# Mutations at the interface of an antibody Fv with the immunity protein Imm1

The starting design was an antibody Fv whose heavy and light variable domains both rested against the immunity protein Imm1 from Pseudonocardiaceae. The target sequence may represent a single domain of that protein. All structures and outcomes described here came from computation, and none was checked in the laboratory.

Target sequence: MTSTLARHESYDIAAMTDADALIAMMTTVNGERRTPEAGVLWWLFNSADPTHELIVGVRGDRGCLLWGTAEASFRPADGLNTDHVPYFTWQGHDFEQDPGVETPVERVYQAVREYVTTGQRPTCVQWVPAPL

Starting design: VH: QVQLQESGPGLVKPSETLSLTCAVSGYSISSYTIWGWIRQPPGKGLEWIGSIYSRGYTFYNPSLKSRVTISVDTSKNQFSLKLSSVTAADTAVYYCAGRSLIDSSKENWGQGTLVTVSS VL: QSVLTQPPSVSAAPGQKVTISCSGSSSNIGYGFVSWYQQLPGTAPKKLIYDNNKRPSGIPDRFSGSKSGTSATLGITGLQTGDEADYYCGTGDFDLGTVFGGGTKLEIK

Predicted structure:
Amino acid sequence: MTSTLARHESYDIAAMTDADALIAMMTTVNGERRTPEAGVLWWLFNSADPTHELIVGVRGDRGCLLWGTAEASFRPADGLNTDHVPYFTWQGHDFEQDPGVETPVERVYQAVREYVTTGQRPTCVQWVPAPL
Amino acid sequence: QVQLQESGPGLVKPSETLSLTCAVSGYSISSYTIWGWIRQPPGKGLEWIGSIYSRGYTFYNPSLKSRVTISVDTSKNQFSLKLSSVTAADTAVYYCAGRSLIDSSKENWGQGTLVTVSS
Amino acid sequence: QSVLTQPPSVSAAPGQKVTISCSGSSSNIGYGFVSWYQQLPGTAPKKLIYDNNKRPSGIPDRFSGSKSGTSATLGITGLQTGDEADYYCGTGDFDLGTVFGGGTKLEIK
């Protein structure tokens, strides 16, 4: 059976049984990016616990990761980018990313799989506070 | 019950800055919601001006981007629009709206406020 | 000229059905999700359809939406005089952000 996830700017992980369709969609979008220098990102939410979000993006061999609450934002401790990097939502909105948010893209997929499975902040990432 | 209410001057002189505020009640502006401004010139269609996500990320219509600033004030549960260097072409009804990222069925609009640009 | 093209007007009698088209491109309707809005005279737009074909709570099932390729369609059956309004499609666009159709005036005759 094939399972094709409809493309959207955000996804509710509580409505998912596993991450395979989501990661497949992100991988496909990563290969189809209209501007090679810019990434695409999404909001992931857990409707069973709507107090947190995981923002994820893909940009070739890198991607971005942010964990957010109403009060705070967190980024990877070992973020790779030293400058701002352009990312866009699936709806084409410019959502430029600050320094220190990028990781190897494989870690983005690992974080997505963990978040879908556990509903909790991915432990495959060492998180530190981000400004704002 | 979520309610949005636009406020600001209804008359703005050419070359000045149009400034509007949207007060949000019944819902936190820090929620996972995209807050937006849309305008409609009299007798014409809808034009998206820009949006803001609660953490200050802004998204602007490219045709207006050089003149638009959207900001949020979480302590007042409000967001605002500034449109600089206005002309008669900026005369429109201005709406604020909120679109939930968690539940795509949820979208709320204010009632709209007419802003006229005239000498 | 609007990025999304709608007919300027459509008309039908009470009890009949009507469809309103919205034509776009691969930059917008071709991949995104389409919303439809009803704007009664003197009021703000009200969302009728989200995510191409879903209805918010409180919208009767005589309103329907569909999407095929780069086009979308709003269907309204069992037309009532209170349906007389302007109808807009909207979606995201890779280059322009949020875009709307030019609007369609529905007249009930």

Residues are numbered sequentially along each chain, not by an antibody convention. Those labelled heavy or light belong to the Fv.

The heavy chain covered the strands bearing target Trp43, Phe45 and Glu53. Heavy Tyr53 lay against target Trp43 and hydrogen bonded to target Glu53, while heavy Phe59 met target Trp43 and the loop residues His93, Asp94 and Phe95. From CDR-H3, heavy Arg99 formed a salt bridge with target Glu9, and heavy Leu101 and Ile102 rested on target Phe45. The light chain engaged target His8 and the loop around Trp90 and Gln91, and light Asp95 paired with target Arg34.

Each trial was compared with the parent, meaning the best design available at that point.

## Trial 1. Light Gly32Ile

With light Gly32Ile in CDR-L1, the modelled interaction became much stronger. The glycine had only grazed target Trp90, whereas isoleucine settled against target Gln91. Its branched side chain probably filled empty space beside this loop, and it may also have stiffened CDR-L1. The mutant became the parent.

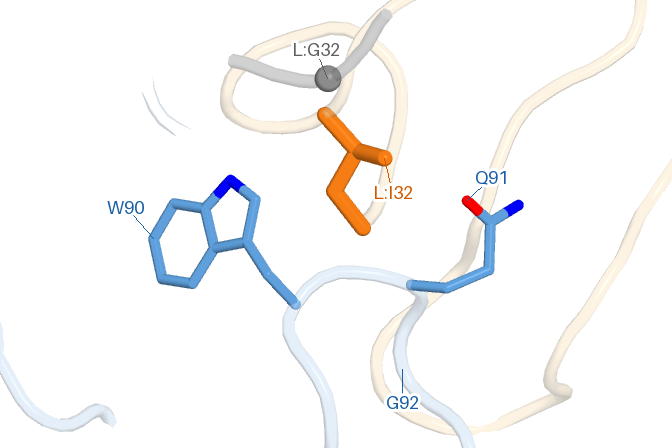
Light Gly32Ile beside target Trp90, Gln91 and Gly92, with the old side chain in grey, the new one in orange and target residues in blue. Only one of the repeated predictions is pictured each time, with dashes for its possible hydrogen bonds; the text follows the consensus of the predictions, so the two can differ.

## Trial 2. Heavy Phe59Trp

Heavy Phe59Trp, in CDR-H2, underperformed in silico and was discarded. Tryptophan kept the contacts with target Trp43, His93 and Phe95, and traded packing against target Asp94 for a hydrogen bond to its backbone. Light Phe94 reached target Gly92, but heavy Trp48 lost target His93. The larger ring may have disturbed a site that phenylalanine already filled well.

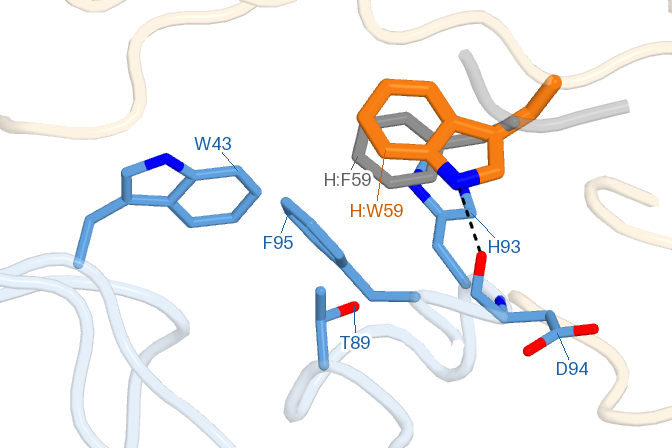
Heavy Phe59Trp with target Trp43, Thr89, His93, Asp94 and Phe95.

## Trial 3. Light Asp93His

Light Asp93His, in CDR-L3, weakened the modelled interaction and was not kept. Both residues made only marginal contact with target Gln91 and Gly92. Farther away, heavy Arg55 lost its contact with target Thr69. The local contacts did not explain the result, although the aspartate may have helped to shape its own loop.

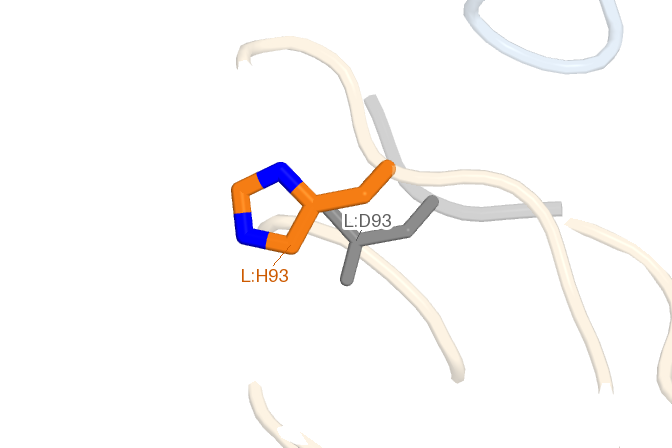
Light Asp93His, with no target residue near enough to be drawn.

## Trial 4. Heavy Tyr53Trp

The CDR-H2 mutation heavy Tyr53Trp underperformed by a wide margin in silico. Tyrosine had combined packing against target Trp43 and Glu53 with a hydrogen bond to the glutamate. The mutant could not be placed reliably on the target, so no new contacts could be assigned. The broad, rigid indole may have fitted poorly and been unable to present its hydrogen-bond donor where the hydroxyl had been. Tyrosine was retained.

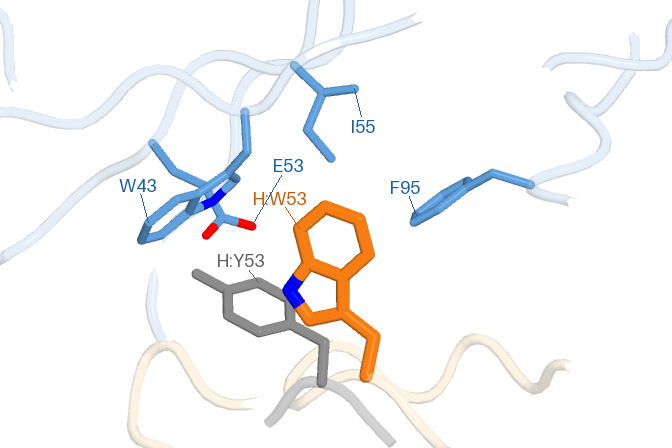
Heavy Tyr53Trp with target Trp43, Glu53, Ile55 and Phe95.

## Trial 5. Light Gly97Leu

The modelled interaction became far weaker with light Gly97Leu in CDR-L3, and the parent was unchanged. The glycine had sat at the edge of contact with target Gln91, Gly92 and His93, and the leucine variant gave no dependable binding arrangement. There may have been no room for the side chain, or the loop may have needed a backbone conformation that glycine adopts most easily.

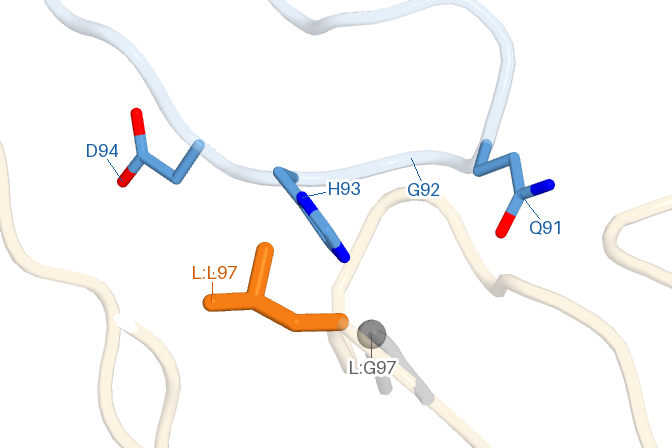
Light Gly97Leu with target Gln91, Gly92, His93 and Asp94.

## Trial 6. Heavy Phe59Met

Heavy Phe59Met underperformed the parent in silico and was dropped. Of the contacts that phenylalanine had made with target Trp43, His93, Asp94 and Phe95, methionine preserved only the one with His93. Heavy Ile34 also lost target Trp43. Together with the tryptophan result, this suggested that the aromatic patch suited a flat ring of phenylalanine's size better than either a flexible chain or a larger ring.

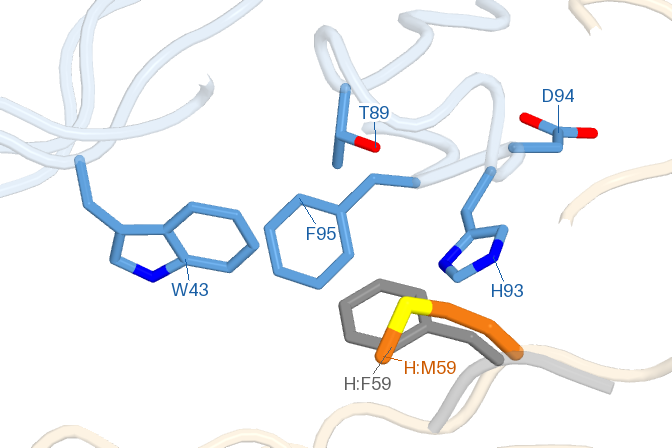
Heavy Phe59Met with target Trp43, Thr89, His93, Asp94 and Phe95.

## Trial 7. Light Tyr31Arg

Light Tyr31Arg, in CDR-L1, outperformed the parent in silico and replaced it. The backbone hydrogen bond to target Trp90 survived, the tyrosine's packing against that residue was lost, and light Phe94 gained a contact with target Gly92. Arginine might have benefited from the acidic target Glu32 nearby, but no salt bridge appeared, and the contacts did not clearly account for the gain.

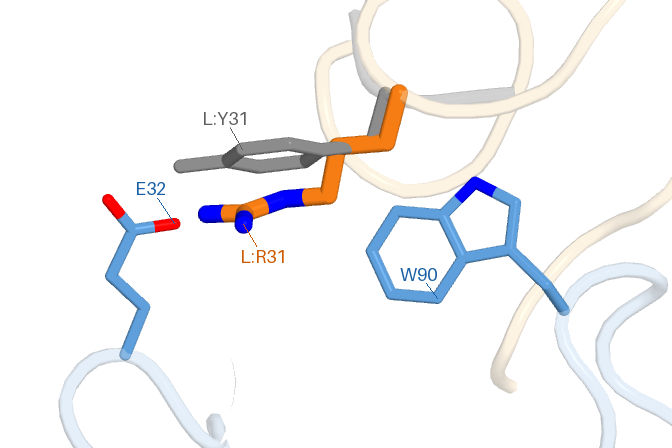
Light Tyr31Arg with target Glu32 and Trp90.

## Trial 8. Light Gly97Val

Light Gly97Val made the modelled interaction much weaker and was rejected. Valine found no lasting contact with the target, and the Fv shifted. In the new position, light Asp93 reached target His8 and the backbone of Glu9, and light Arg31 bonded to the backbone of target Trp90. However, heavy Tyr32, Ile34 and Phe59 lost contacts with target Pro50, Trp43 and Asp94, respectively. Even a side chain shorter than leucine thus appeared to disturb how the Fv was seated.

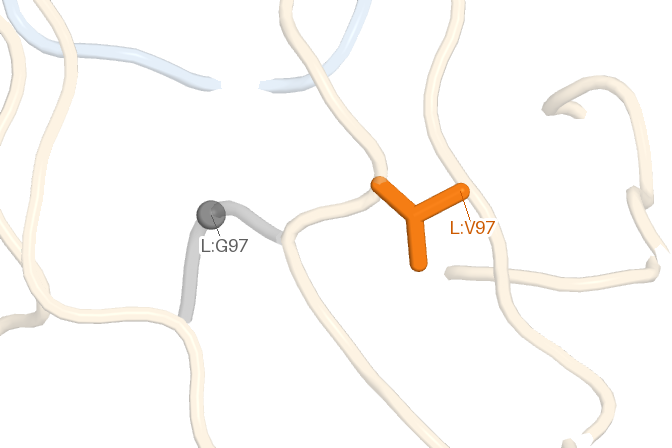
Light Gly97Val, with the parent superimposed on the mutant's pose and no target residue near enough to be drawn.

## Trial 9. Heavy Ser104His

Heavy Ser104His, in CDR-H3, performed about as well as the parent in silico and was not adopted. Histidine kept the serine's hydrogen bond to target His8, lay against that ring, and added hydrogen bonds to target Ser10. Meanwhile, heavy Tyr32 exchanged its contacts with target Pro50 for a bond to the backbone of Thr51, and heavy Phe59 lost target Trp43. The local gains may have been offset by these losses.

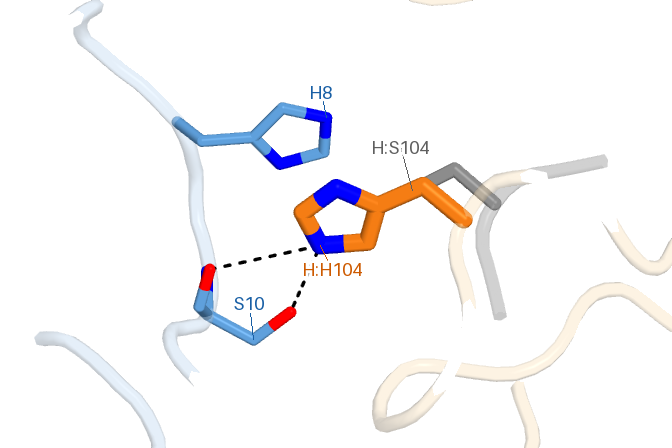
Heavy Ser104His with target His8 and Ser10.

## Trial 10. Light Gly97Phe

In silico, light Gly97Phe underperformed heavily, so glycine stayed. The ring made no persistent contact with the target, and heavy Ile34 lost target Trp43. Leucine, valine and phenylalanine had now all been costly here, consistent with a need for glycine's small size or backbone freedom.

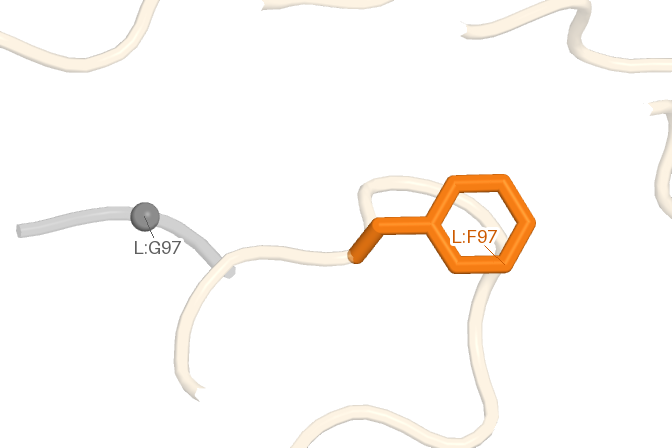
Light Gly97Phe, with the parent superimposed on the mutant's pose and no target residue near enough to be drawn.

## Trial 11. Heavy Tyr53Arg

Heavy Tyr53Arg strengthened the modelled interaction and was carried forward as the parent. Arginine replaced the hydrogen bond to target Glu53 with a salt bridge, kept the contact with target Trp43 and extended to target Phe45. A long, flexible side chain with a positive tip plausibly suited this acid flanked by aromatic rings, where the bulkier tryptophan had not.

The neighbouring residues also adjusted. Heavy Arg55 gained contacts with target Gly68 and Ser73, and heavy Tyr57 reached target Trp43. Heavy Tyr32 gave up contacts with target His52 and the backbone of Pro50, and heavy Ile34 lost target Trp43.

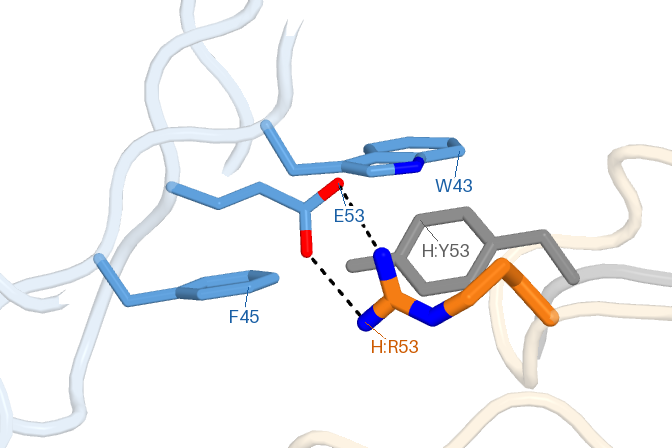
Heavy Tyr53Arg with target Trp43, Phe45 and Glu53.

## Trial 12. Heavy Ile102Thr

The modelled interaction was essentially unchanged by heavy Ile102Thr in CDR-H3, and isoleucine was kept. Threonine lost the contact with target Asp12 but still rested on target Phe45, while light Gly92 gained a backbone hydrogen bond to target Gln91. A smaller branched residue appeared sufficient to cover the phenylalanine.

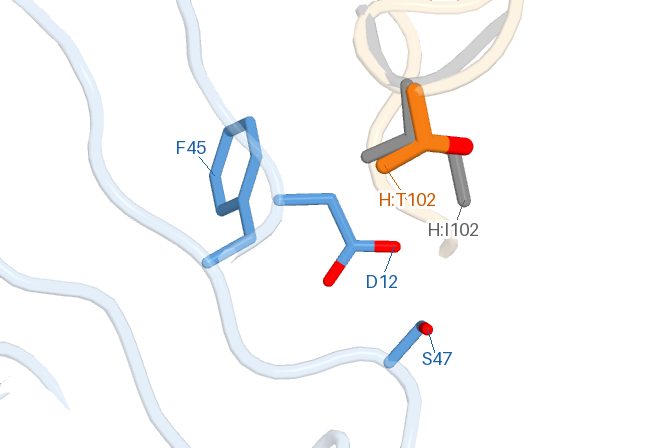
Heavy Ile102Thr with target Asp12, Phe45 and Ser47.

## Trial 13. Heavy Ile34Val

Heavy Ile34Val, in CDR-H1, roughly matched the parent in silico and did not replace it. Isoleucine by now only brushed target His93, and valine had no regular partner on the target. Heavy Arg55 gained a salt bridge with target Glu53 and heavy Leu101 reached target Trp43, while light Arg31 lost its backbone bond to target Trp90. Shortening such a peripheral side chain seemed to matter little.

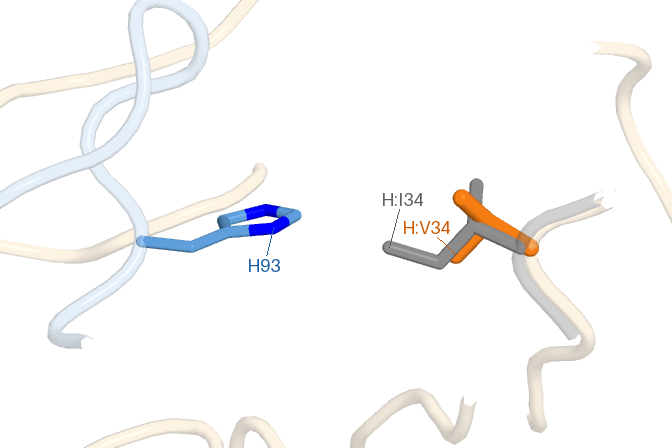
Heavy Ile34Val with target His93.

## Trial 14. Heavy Tyr32Gly

Heavy Tyr32Gly, in CDR-H1, left the modelled interaction about as strong as before and was not taken forward. Tyrosine had lain against target Phe45, Ser47 and Pro50 and hydrogen bonded to the backbone of Asn46, whereas glycine merely skimmed Phe45. Heavy Arg53, light Arg31 and light Phe94 also lost contacts with target Phe45, Arg34 and Phe88, respectively. New contacts of heavy Arg55 with target Glu53 and heavy Leu101 with target Trp43 may have compensated, or the tyrosine may have contributed less than its footprint implied.

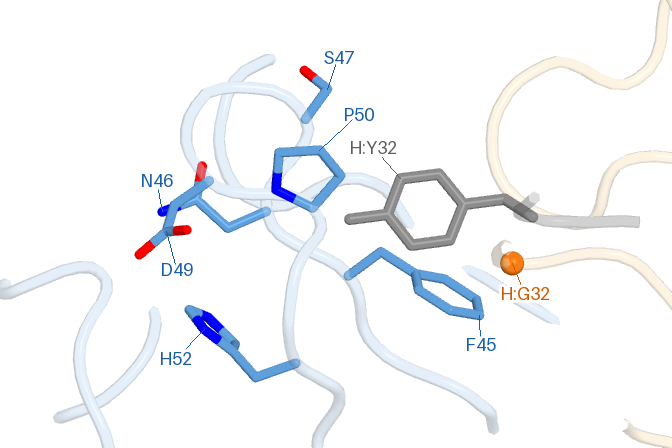
Heavy Tyr32Gly with target Phe45, Asn46, Ser47, Asp49, Pro50 and His52.

## Trial 15. Heavy Arg55Met

With heavy Arg55Met in CDR-H2, the design underperformed markedly in silico and was set aside. Arginine had lain along target Glu53 and Gly68, forming hydrogen bonds to Ser73 and to the backbone of Thr69 and Ala72. Methionine touched target Glu53 and Thr69 but made none of these bonds. Heavy Arg53, Tyr57 and Ile102 also lost contacts with target Phe45, Trp43 and Asp12, respectively. The guanidinium group had probably anchored this edge of the interface in a way that a nonpolar chain could not.

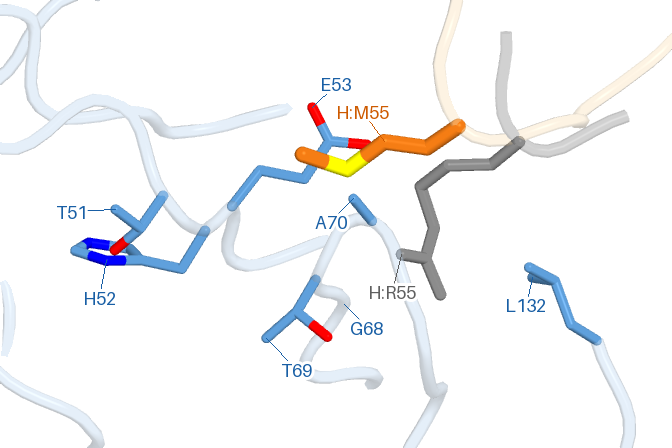
Heavy Arg55Met with target Thr51, His52, Glu53, Gly68, Thr69, Ala70 and Leu132.

## Trial 16. Heavy Arg53Asp

Heavy Arg53Asp greatly weakened the modelled interaction, and arginine remained. The salt bridge with target Glu53 and the packing against target Trp43 and Phe45 disappeared, and the Fv adopted a different pose in which aspartate had no stable target contact. The new residue was probably both too short to reach the rings and repelled by the glutamate.

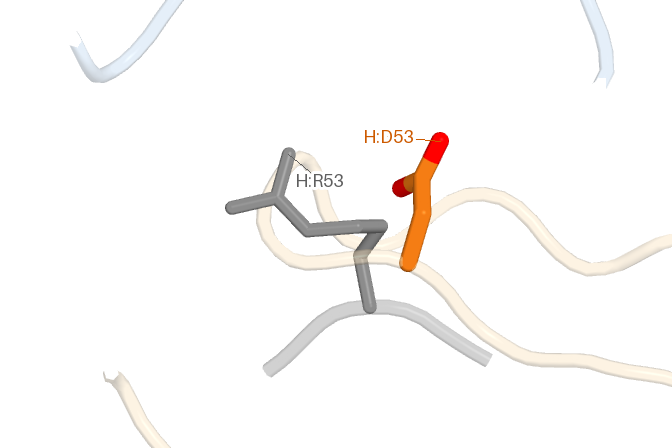
Heavy Arg53Asp, with the parent superimposed on the mutant's pose and no target residue near enough to be drawn.

## Trial 17. Heavy Ser104Phe

Heavy Ser104Phe made no appreciable difference in silico, so serine was kept. In this parent, serine only just reached target His8. Phenylalanine lay against it, and light Asp51 gained a contact with the same residue. As with histidine, there appeared to be room for a ring, but the added contact brought no net benefit.

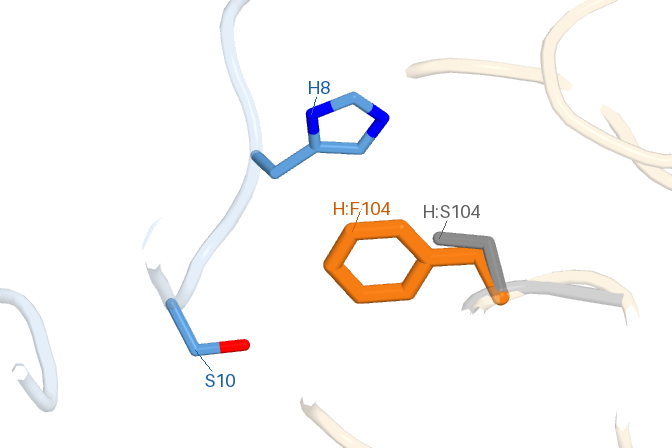
Heavy Ser104Phe with target His8 and Ser10.

## The final design and the preferences of the target

The best design overall combined light Tyr31Arg/Gly32Ile with heavy Tyr53Arg. It far outperformed the starting design in silico, and its interface was predicted with confidence.

Final design: VH: QVQLQESGPGLVKPSETLSLTCAVSGYSISSYTIWGWIRQPPGKGLEWIGSIRSRGYTFYNPSLKSRVTISVDTSKNQFSLKLSSVTAADTAVYYCAGRSLIDSSKENWGQGTLVTVSS VL: QSVLTQPPSVSAAPGQKVTISCSGSSSNIGRIFVSWYQQLPGTAPKKLIYDNNKRPSGIPDRFSGSKSGTSATLGITGLQTGDEADYYCGTGDFDLGTVFGGGTKLEIK

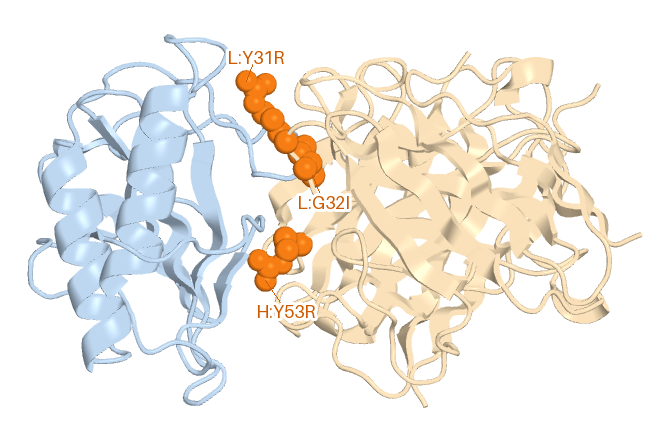
The final complex, with the target in pale blue, the Fv in pale orange and the side chains that differ from the starting design as orange spheres.

On the heavy chain, the predictions favoured a CDR-H2 combining positive charge with aromatic packing. Position 53 did best as arginine, which paired with target Glu53 while lying against Trp43 and Phe45. Heavy Arg55 supplied hydrogen bonds to target Thr69, Ala72 and Ser73, and heavy Phe59 fitted the patch formed by target Trp43, His93 and Phe95. Tryptophan or aspartate at heavy 53, methionine at heavy 55, and tryptophan or methionine at heavy 59 were all disfavoured.

On the light chain, the predictions favoured isoleucine at position 32, against target Gln91, which gave the largest gain. They also preferred arginine at 31 and aspartate at 93, for less evident reasons. The salt bridges from heavy Arg99 to target Glu9 and from light Asp95 to target Arg34 were present in both the starting and final designs, but neither was probed by mutation.

Heavy positions 32, 34, 102 and 104 tolerated the substitutions tried without improving. Light Gly97, despite its slight contact with the target, tolerated none. The predictions therefore favoured filling the space beside target Gln91 from CDR-L1 while keeping glycine at light 97 and avoiding hydrophobic bulk there.